# Nonpolar and charged contacts between a minibinder and cytochrome C

This site on cytochrome C from Spirosomataceae poses a mixed chemical problem. A stretch rich in leucine and valine near the N-terminus lies beside helices on which nonpolar, acidic and basic side chains intermingle. A binder has to cover the greasy surface while accommodating the charges around it. All structures and effects described here come from computation, not from experiment.

Target sequence: MNKYLKVPVLVLSALFLLSSCQSAEQIKLEQYYIGGKVIYEQNCANCHQKDGKGLQNLYPPLAGSDYLQNKAQVIRVIKNGLTGAIKVNGKIYNQPMPANSQLQNLDIAEVVTYIYNEWANEKEITTVEEVEKALKQP

Starting design, an 87-residue minibinder: GPEEKIEIIDEYFDGLYDESFSLTKPEAYEVIRYLRYYRELAKKALEKLILNGKESREQLKAYIRIFSVMSEHINSIEEILFSLYGN

Predicted complex (target, then binder):
């Protein structure tokens, strides 16, 4: 057993009132969601906004976006950026999206988990393995 | 005092630095996720303490310092583990 996962010195004392039993799967999803939210706020929200609605003619929405139907493509766009015109919900967007080459595969797995949990009604983890697979495809 | 808590934090992370080369990739990712999660919980707890106004200025300074030391360690271990096991 990894002792470093059992000794969160100061956090457990502050959260002593935790009474609910969460499954290991629920805790793992929460870890991805919380980590992903931080990454989204730091790297994505300036353009796509905290509510995921984008900015009218410049930045497409993520909330309610038909572009989210292809997760592998979303993963590639997050890592590599996007140039050229795209259509989202019938509307044309042509503002370049910068690459996020600094993001590790775990970072992308977390932020995609957050995005899909919030705006695609998907209560599942996007795994690092899914991210790796998507990034190997052109 | 805060020094005692900082010593406990430093000792924990010293152990984690020492073990960093012995982790599997899944274990390293688990460590990263775990530390991110607890950093965020601690941040939210600290924000609540600041907003409720019940703690003295010295108590809040101590809590902020403890959080800052923990956060710097988490940033360092993430950097190390991503260097060893990342993309």
């Amino acid at each position: 057993m990894n002792k470093y996962l059992k000794v969160p010195v100061l956090v457990l004392s502050a959260l002593f009132l935790l009474s609910s039993c969460q499954s290991a799967e629920q805790i793992k999803l929460e870890q991805y969601y919380i980590g992903g939210k931080v990454i989204y706020e730091q790297n994505c929200a300036n353009c796509h906004q905290k509510d995921g609605k984008g900015l009218q003619n410049l930045y497409p929405p993520l909330a309610g976006s038909d572009y989210l139907q292809n997760k592998a493509q979303v993963i590639r766009v997050i890592k590599n950026g996007l140039t050229g015109a795209i259509k989202v919900n019938g509307k044309i967007y042509n503002q370049p999206m910068p690459a996020n080459s600094q993001l590790q595969n775990l970072d992308i797995a977390e932020v995609v988990t957050y995005i899909y949990n919030e705006w695609a009604n998907e209560k599942e983890i996007t795994t690092v393995e899914e991210v790796e697979k998507a990034l190997k495809q052109p | 005092g805060p020094e005692e808590k900082i010593e406990i934090i430093d000792e924990y992370f010293d152990g984690l630095y020492d073990e960093s080369f012995s982790l599997t990739k899944p274990e390293a990712y688990e460590v990263i996720r775990y530390l991110r999660y607890y950093r965020e919980l601690a941040k939210k707890a600290l924000e609540k303490l600041i907003l409720n106004g019940k703690e003295s200025r010295e108590q809040l300074k101590a809590y902020i310092r403890i959080f800052s030391v923990m956060s710097e360690h988490i940033n360092s271990i993430e950097e190390i583990l991503f260097s060893l096991y990342g993309n």

The binder uses three helices, with helix 2 supplying most of the contacts. Every substitution is in the binder, and each mutant is compared with the parent sequence, meaning the best design up to that point.

## Helix 2 and its neighbours in helix 1

The first mutant, Y38M, replaces a helix 2 tyrosine that rests against target P8 and L12. After this substitution, the predicted affinity is about the same, and the parent sequence is kept. Methionine retains the contact with L12 but not with P8, suggesting that a flexible nonpolar chain can stand in for the ring.

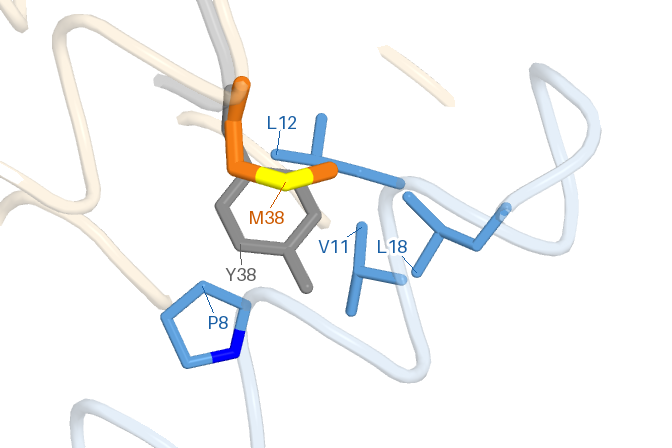
Y38M with target P8, V11, L12 and L18; in the close-ups the old side chain is gray, the new one orange and the target's residues blue. Here and below, any dashes link polar atoms that lie close in one sampled model; the text follows the consensus of the predictions, so the two can differ.

Y38R puts arginine in place of the same tyrosine, beside target P8 and L12. Grafting it onto the parent sequence greatly loosens the predicted grip, and it is discarded. No reliable bound arrangement emerges. Since methionine is tolerated, the likely problem is the cost of bringing a charge against a nonpolar surface.

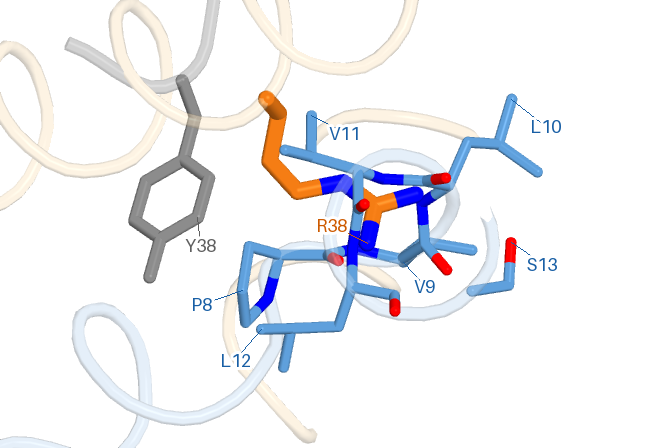
Y38R laid onto the parent's pose, with target residues P8 through S13.

The next mutant combines E19Y and R33E. Binder E19, in helix 1, lies against target Y4. Binder R33, in helix 2, hydrogen-bonds to target Q31, contacts Q31, Y32 and L106, and sits close to the like charge of K28. For this pair, the model expects binding to fall sharply and cannot place the binder with confidence, so neither is kept. Reversing the charge near K28 might seem attractive, but a carboxylate may suit Y32 and L106 poorly. E19Y could equally be responsible.

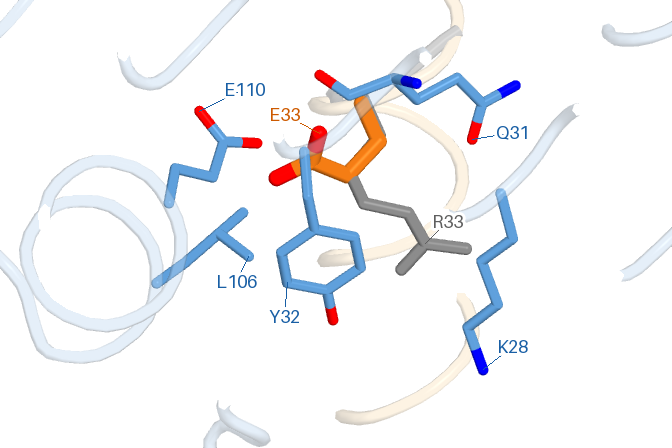
R33E laid onto the parent's pose, with target K28, Q31, Y32, L106 and E110.

I8E in helix 1 and L41M in helix 2 change two residues that have no consistent contact with the target. This mutant's predicted affinity is higher than that of the parent sequence, and both substitutions are carried forward. Binder M41 reaches target L18 and I34, and binder E8 grazes target L10, although binder Y34 loses its contact with target P8. Methionine's longer reach toward nonpolar surface is a plausible explanation, but neither substitution is tested alone.

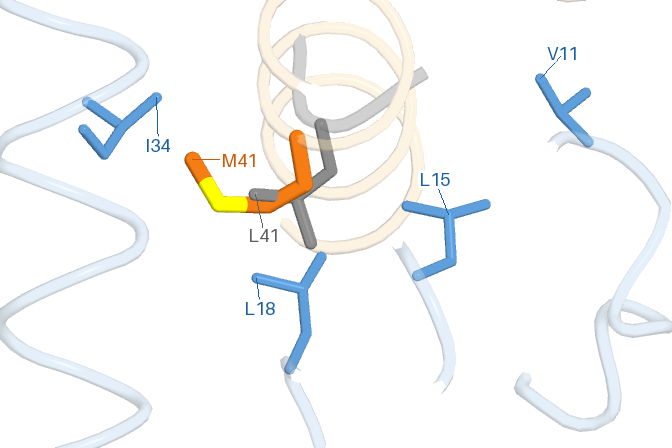
L41M with target V11, L15, L18 and I34.

D18K changes a helix 1 residue with no regular target contact, and the accompanying Y29D removes a helix 2 ring that lies on target L106 and V128. In the computed evaluation, the pair hurts binding severely and is dropped. The complex has no dependable pose. A short, charged aspartate is probably poor cover for two nonpolar side chains, though D18K may contribute.

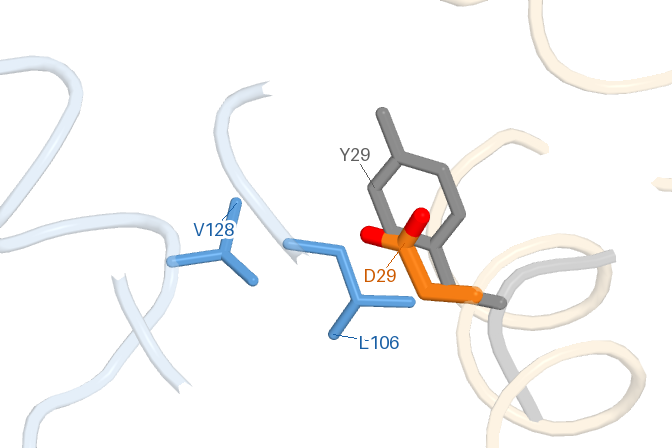
Y29D with target L106 and V128.

## The aromatic middle of helix 2 and the flanking positions

Y34Q replaces a tyrosine that sits against L5 and V7 in the target's N-terminal loop. It is expected to weaken the complex and is not retained. Glutamine only brushes target L5, V7 and Q31. Elsewhere, binder Y38 gains a contact with target V11, while binder R33 loses target L106. The smaller, polar side chain apparently cannot replace the ring's broad contact with the loop.

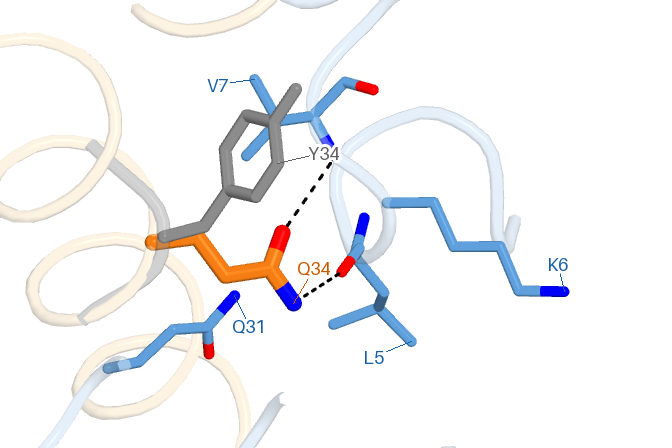
Y34Q with target L5, K6, V7 and Q31.

Y37F removes the hydroxyl from a tyrosine that contacts target E30, Q31 and I34. After this substitution, the predicted affinity is lower, so tyrosine stays. Phenylalanine keeps all of those neighbours and adds target L18, while binder Y12 loses its contact with target V7. The contacts do not clearly explain the decline, although a hydroxyl may suit the polar surroundings of E30 and Q31.

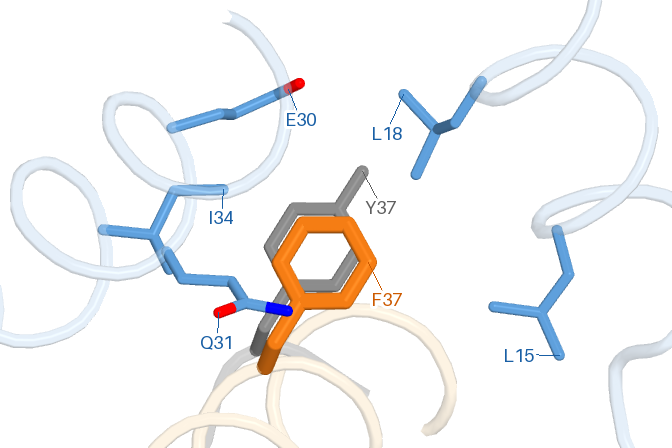
Y37F with target L15, L18, E30, Q31 and I34.

K5E and A45L alter two peripheral residues: binder K5 in helix 1 grazes target L10, and binder A45 in helix 2 grazes target L15. Grafting both onto the parent sequence leaves its modelled grip essentially unchanged, and they are not adopted. The binder shifts on the target, with E5 still just reaching L10 and L45 finding no lasting partner. Such marginal contacts probably contribute little.

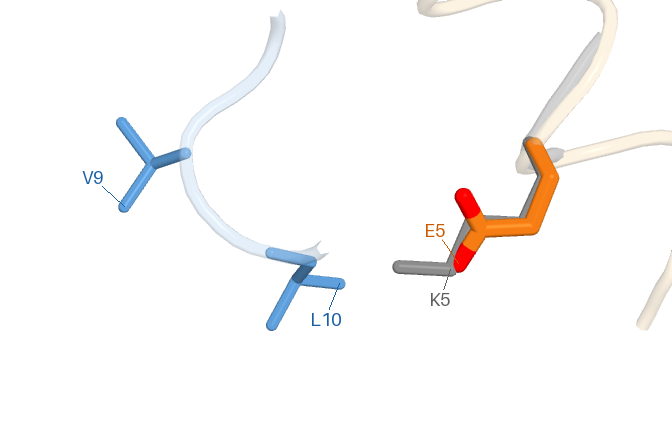
K5E with target V9 and L10.

## The surface around target L106

R33K keeps the positive charge near target K28 but replaces the arginine that hydrogen-bonds to target Q31 and contacts Q31, Y32 and L106. For this mutant, the model expects binding to fall steeply, and it is set aside. No trustworthy complex is obtained. Lysine may keep the repulsion while lacking the flat, hydrogen-bonding guanidinium group that partly compensates for it.

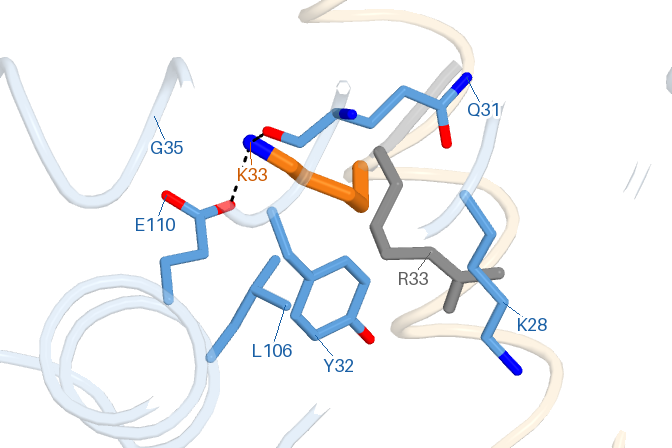
R33K with target K28, Q31, Y32, G35, L106 and E110.

I32F enlarges the adjacent helix 2 residue, which rests on target L106. The mutant's affinity appears far lower than the parent's in the prediction, and isoleucine is kept. With no well-defined pose, the cause is uncertain. Both residues are nonpolar, so the ring may simply be the wrong size or shape for this space.

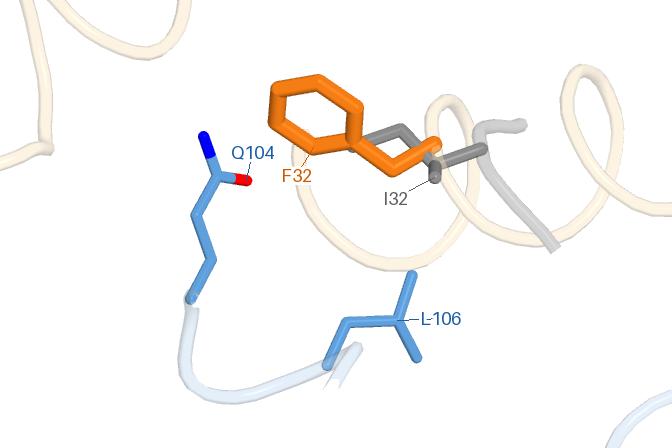
I32F with target Q104 and L106.

R33V puts a short, branched side chain in place of the arginine that lies among target Q31, Y32 and L106 and near K28. When evaluated computationally, it helps binding, and this mutant becomes the parent sequence. Valine keeps the contacts with Q31, Y32 and L106, gives up the hydrogen bond and removes the like-charge pairing with K28. Binder G15 also gains a backbone hydrogen bond to target Y4. Taken with the lysine mutant and the less decisive glutamate pair, this suggests that compact, uncharged packing suits position 33 best.

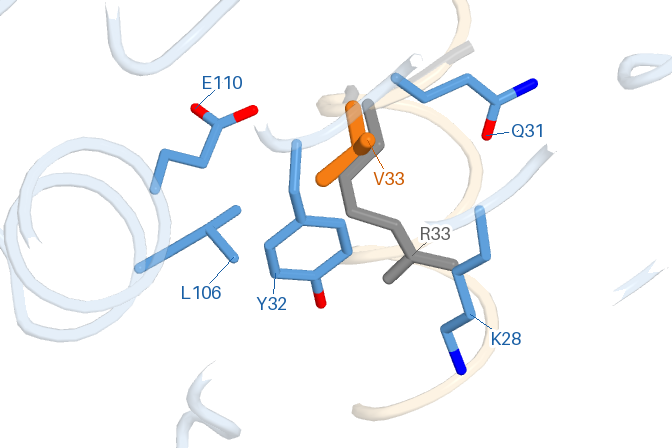
R33V with target K28, Q31, Y32, L106 and E110.

Y29F removes the hydroxyl from the ring that covers target L106 and V128. It is expected to leave the complex about as stable as before, and the parent sequence stands. Phenylalanine keeps both contacts, so the hydroxyl seems dispensable here, unlike the one at binder position 37.

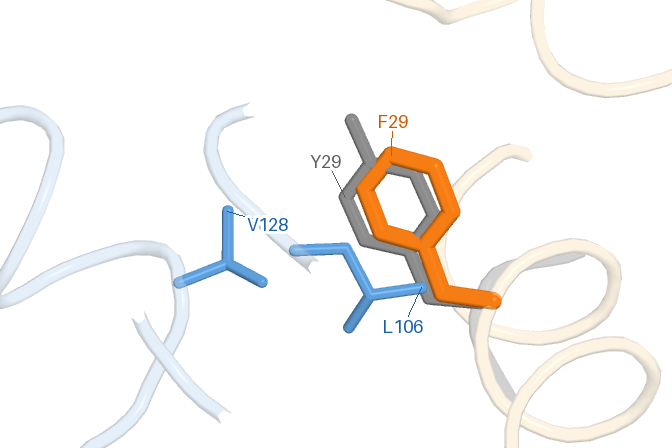
Y29F with target L106 and V128.

## Along the length of helix 2

A45W introduces a large ring in place of an alanine that, in the current parent sequence, contacts target L12. After the substitution, the computed affinity is much the same, and alanine is retained. Tryptophan also contacts L12 and finds no further partner. Binder N87 gains a contact with target N105, while binder I9 loses target L10. As with the earlier leucine, extra bulk at this edge seems to add little.

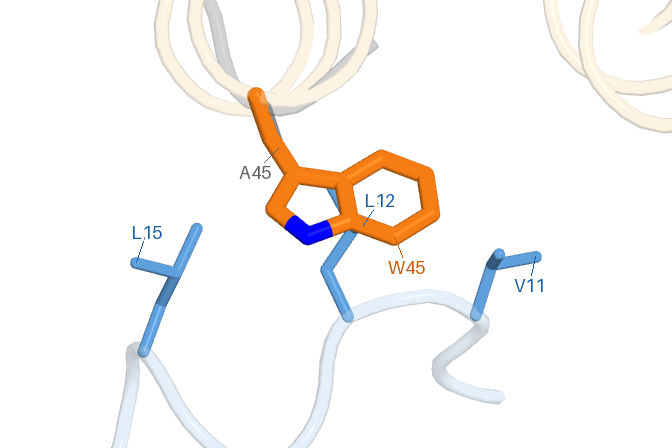
A45W with target V11, L12 and L15.

Y29I and Y38F change two tyrosines together. Binder Y29 covers target L106 and V128, while binder Y38 now lies against target V7 and hydrogen-bonds to the backbone of P8. Grafting the pair onto the parent sequence loosens its predicted grip, so both are dropped. Binder I29 keeps the same partners, and F38 contacts target P8, V9 and L12 without the hydrogen bond. The pose moves, separating binder I9 from target L10 and binder Y34 from target V7. Loss of either the ring at 29 or the hydroxyl at 38 could be the cause, though methionine needed no hydroxyl at 38 in the starting design.

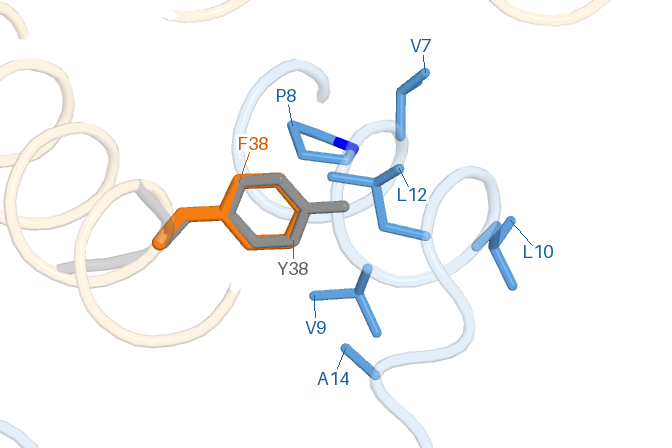
Y38F with target V7, P8, V9, L10, L12 and A14.

## The target's Q104–E110 segment and N-terminus

F82V shrinks a helix 3 residue that spans target Q104 and L106. For this mutant, the model expects binding to fall, and phenylalanine stays. Valine still touches Q104 but no longer reaches L106, which probably leaves that leucine less well covered.

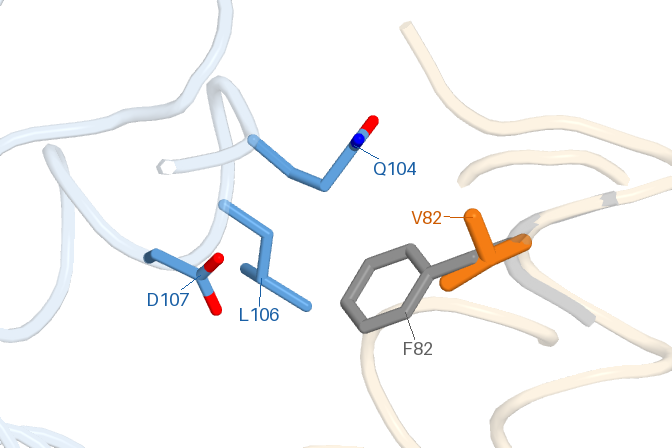
F82V with target Q104, L106 and D107.

R36E reverses the charge of a helix 2 arginine that forms salt bridges with target D107 and E110. The modelled affinity is far below that of the parent sequence, and the substitution is discarded. The binder can no longer be positioned reliably. The likely reason is that attraction to the acidic pair becomes repulsion.

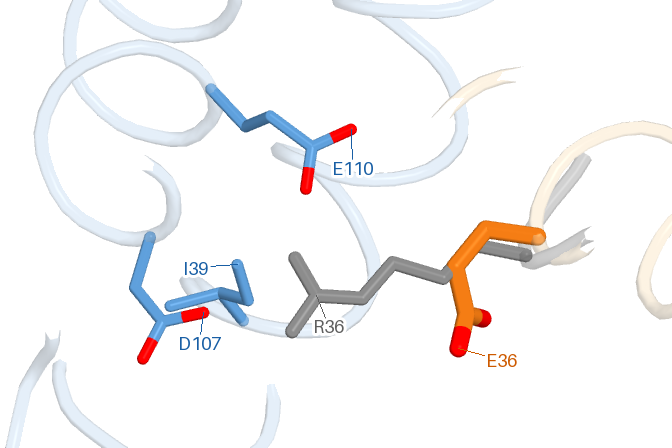
R36E laid onto the parent's pose, with target I39, D107 and E110.

E27D shortens an acidic helix 2 side chain that has no persistent target contact. In the computed comparison, it helps binding and is carried into the parent sequence. Binder D27 forms a backbone hydrogen bond with target N2. Because the charge is unchanged, the gain may reflect a local geometry that better accommodates the target's N-terminus.

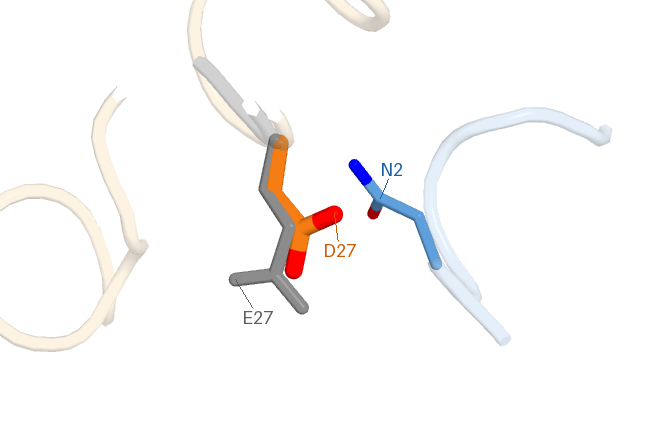
E27D with target N2.

L16M and N87K affect distant parts of the chain. Binder L16, in helix 1, rests on target Y4, and the C-terminal N87 makes a backbone hydrogen bond with target Q104. Together they are expected to weaken the complex, and neither is kept. Binder K87 preserves the hydrogen bond, but M16 loses hold of Y4 and the pose shifts. Binder Y12 also loses its hydrogen bond to the Y4 backbone and its packing against target Y4 and V7. These losses point toward L16M, although the pair does not isolate it.

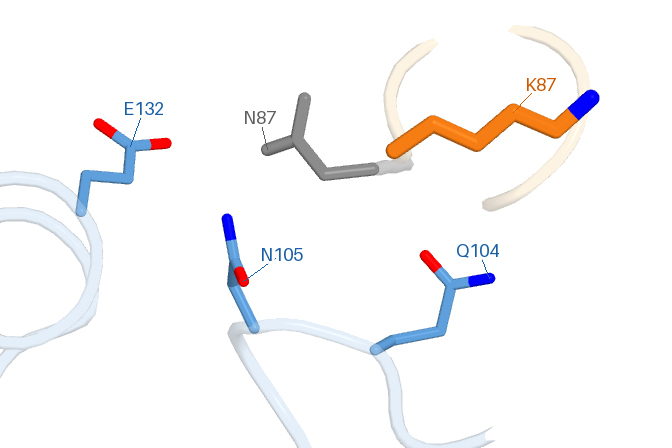
N87K with target Q104, N105 and E132.

G86E adds an acidic side chain to a glycine in the binder's C-terminal loop that only skims target Q104. After this substitution, the predicted affinity is much lower, and glycine is retained. Glutamate packs against Q104, but binder N87 loses its backbone hydrogen bond to that residue. Glycine may permit a backbone conformation that the tail needs, and a new negative charge near target D107 could also be unfavorable.

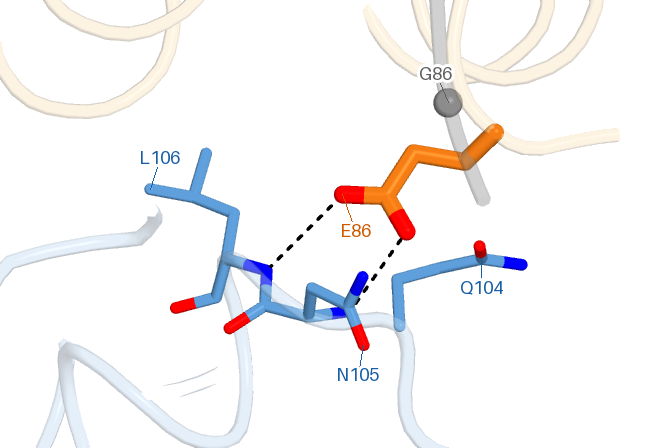
G86E with target Q104, N105 and L106.

## The resulting complex

The best design carries I8E, E27D, R33V and L41M. It is predicted to bind far better than the starting design, and its interface is modelled with confidence.

Final sequence: GPEEKIEEIDEYFDGLYDESFSLTKPDAYEVIVYLRYYREMAKKALEKLILNGKESREQLKAYIRIFSVMSEHINSIEEILFSLYGN

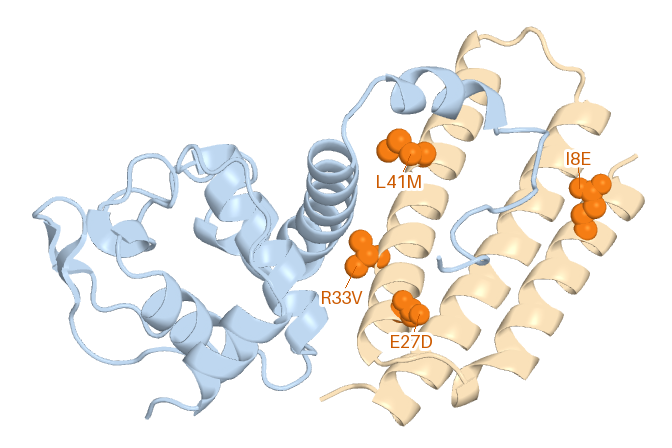
The whole final complex, with the target pale blue, the binder pale orange and the side chains that differ from the start as orange spheres.

## What the target asks of a binder

Around target L106, the predictions favor closely fitted nonpolar side chains: tyrosine or phenylalanine at binder position 29, isoleucine at 32, valine at 33 and phenylalanine at 82. Beside this cluster, they favor arginine at 36, paired with target D107 and E110. Binder K25 forms a further salt bridge with target E132, but its contribution is untested.

The target's N-terminal loop is held in the model by binder Y12, G15, L16, E19, D27 and Y34, through packing and hydrogen bonds that often involve the backbone. The predictions prefer aspartate to glutamate at 27, tyrosine to glutamine at 34, and tyrosine to phenylalanine at 37, where it hydrogen-bonds to target E30 in the final complex. Position 38 accepts tyrosine or, in the starting design, methionine. Binder M41 ends up against target L15, F16 and I34, although its predicted benefit cannot be separated from that of E8.

The predictions argue against arginine at binder position 38, lysine at 33, an acid at 36, a ring at 32 and a small side chain at 82. They also favor leaving G86 in place, and show no gain from added bulk at 45.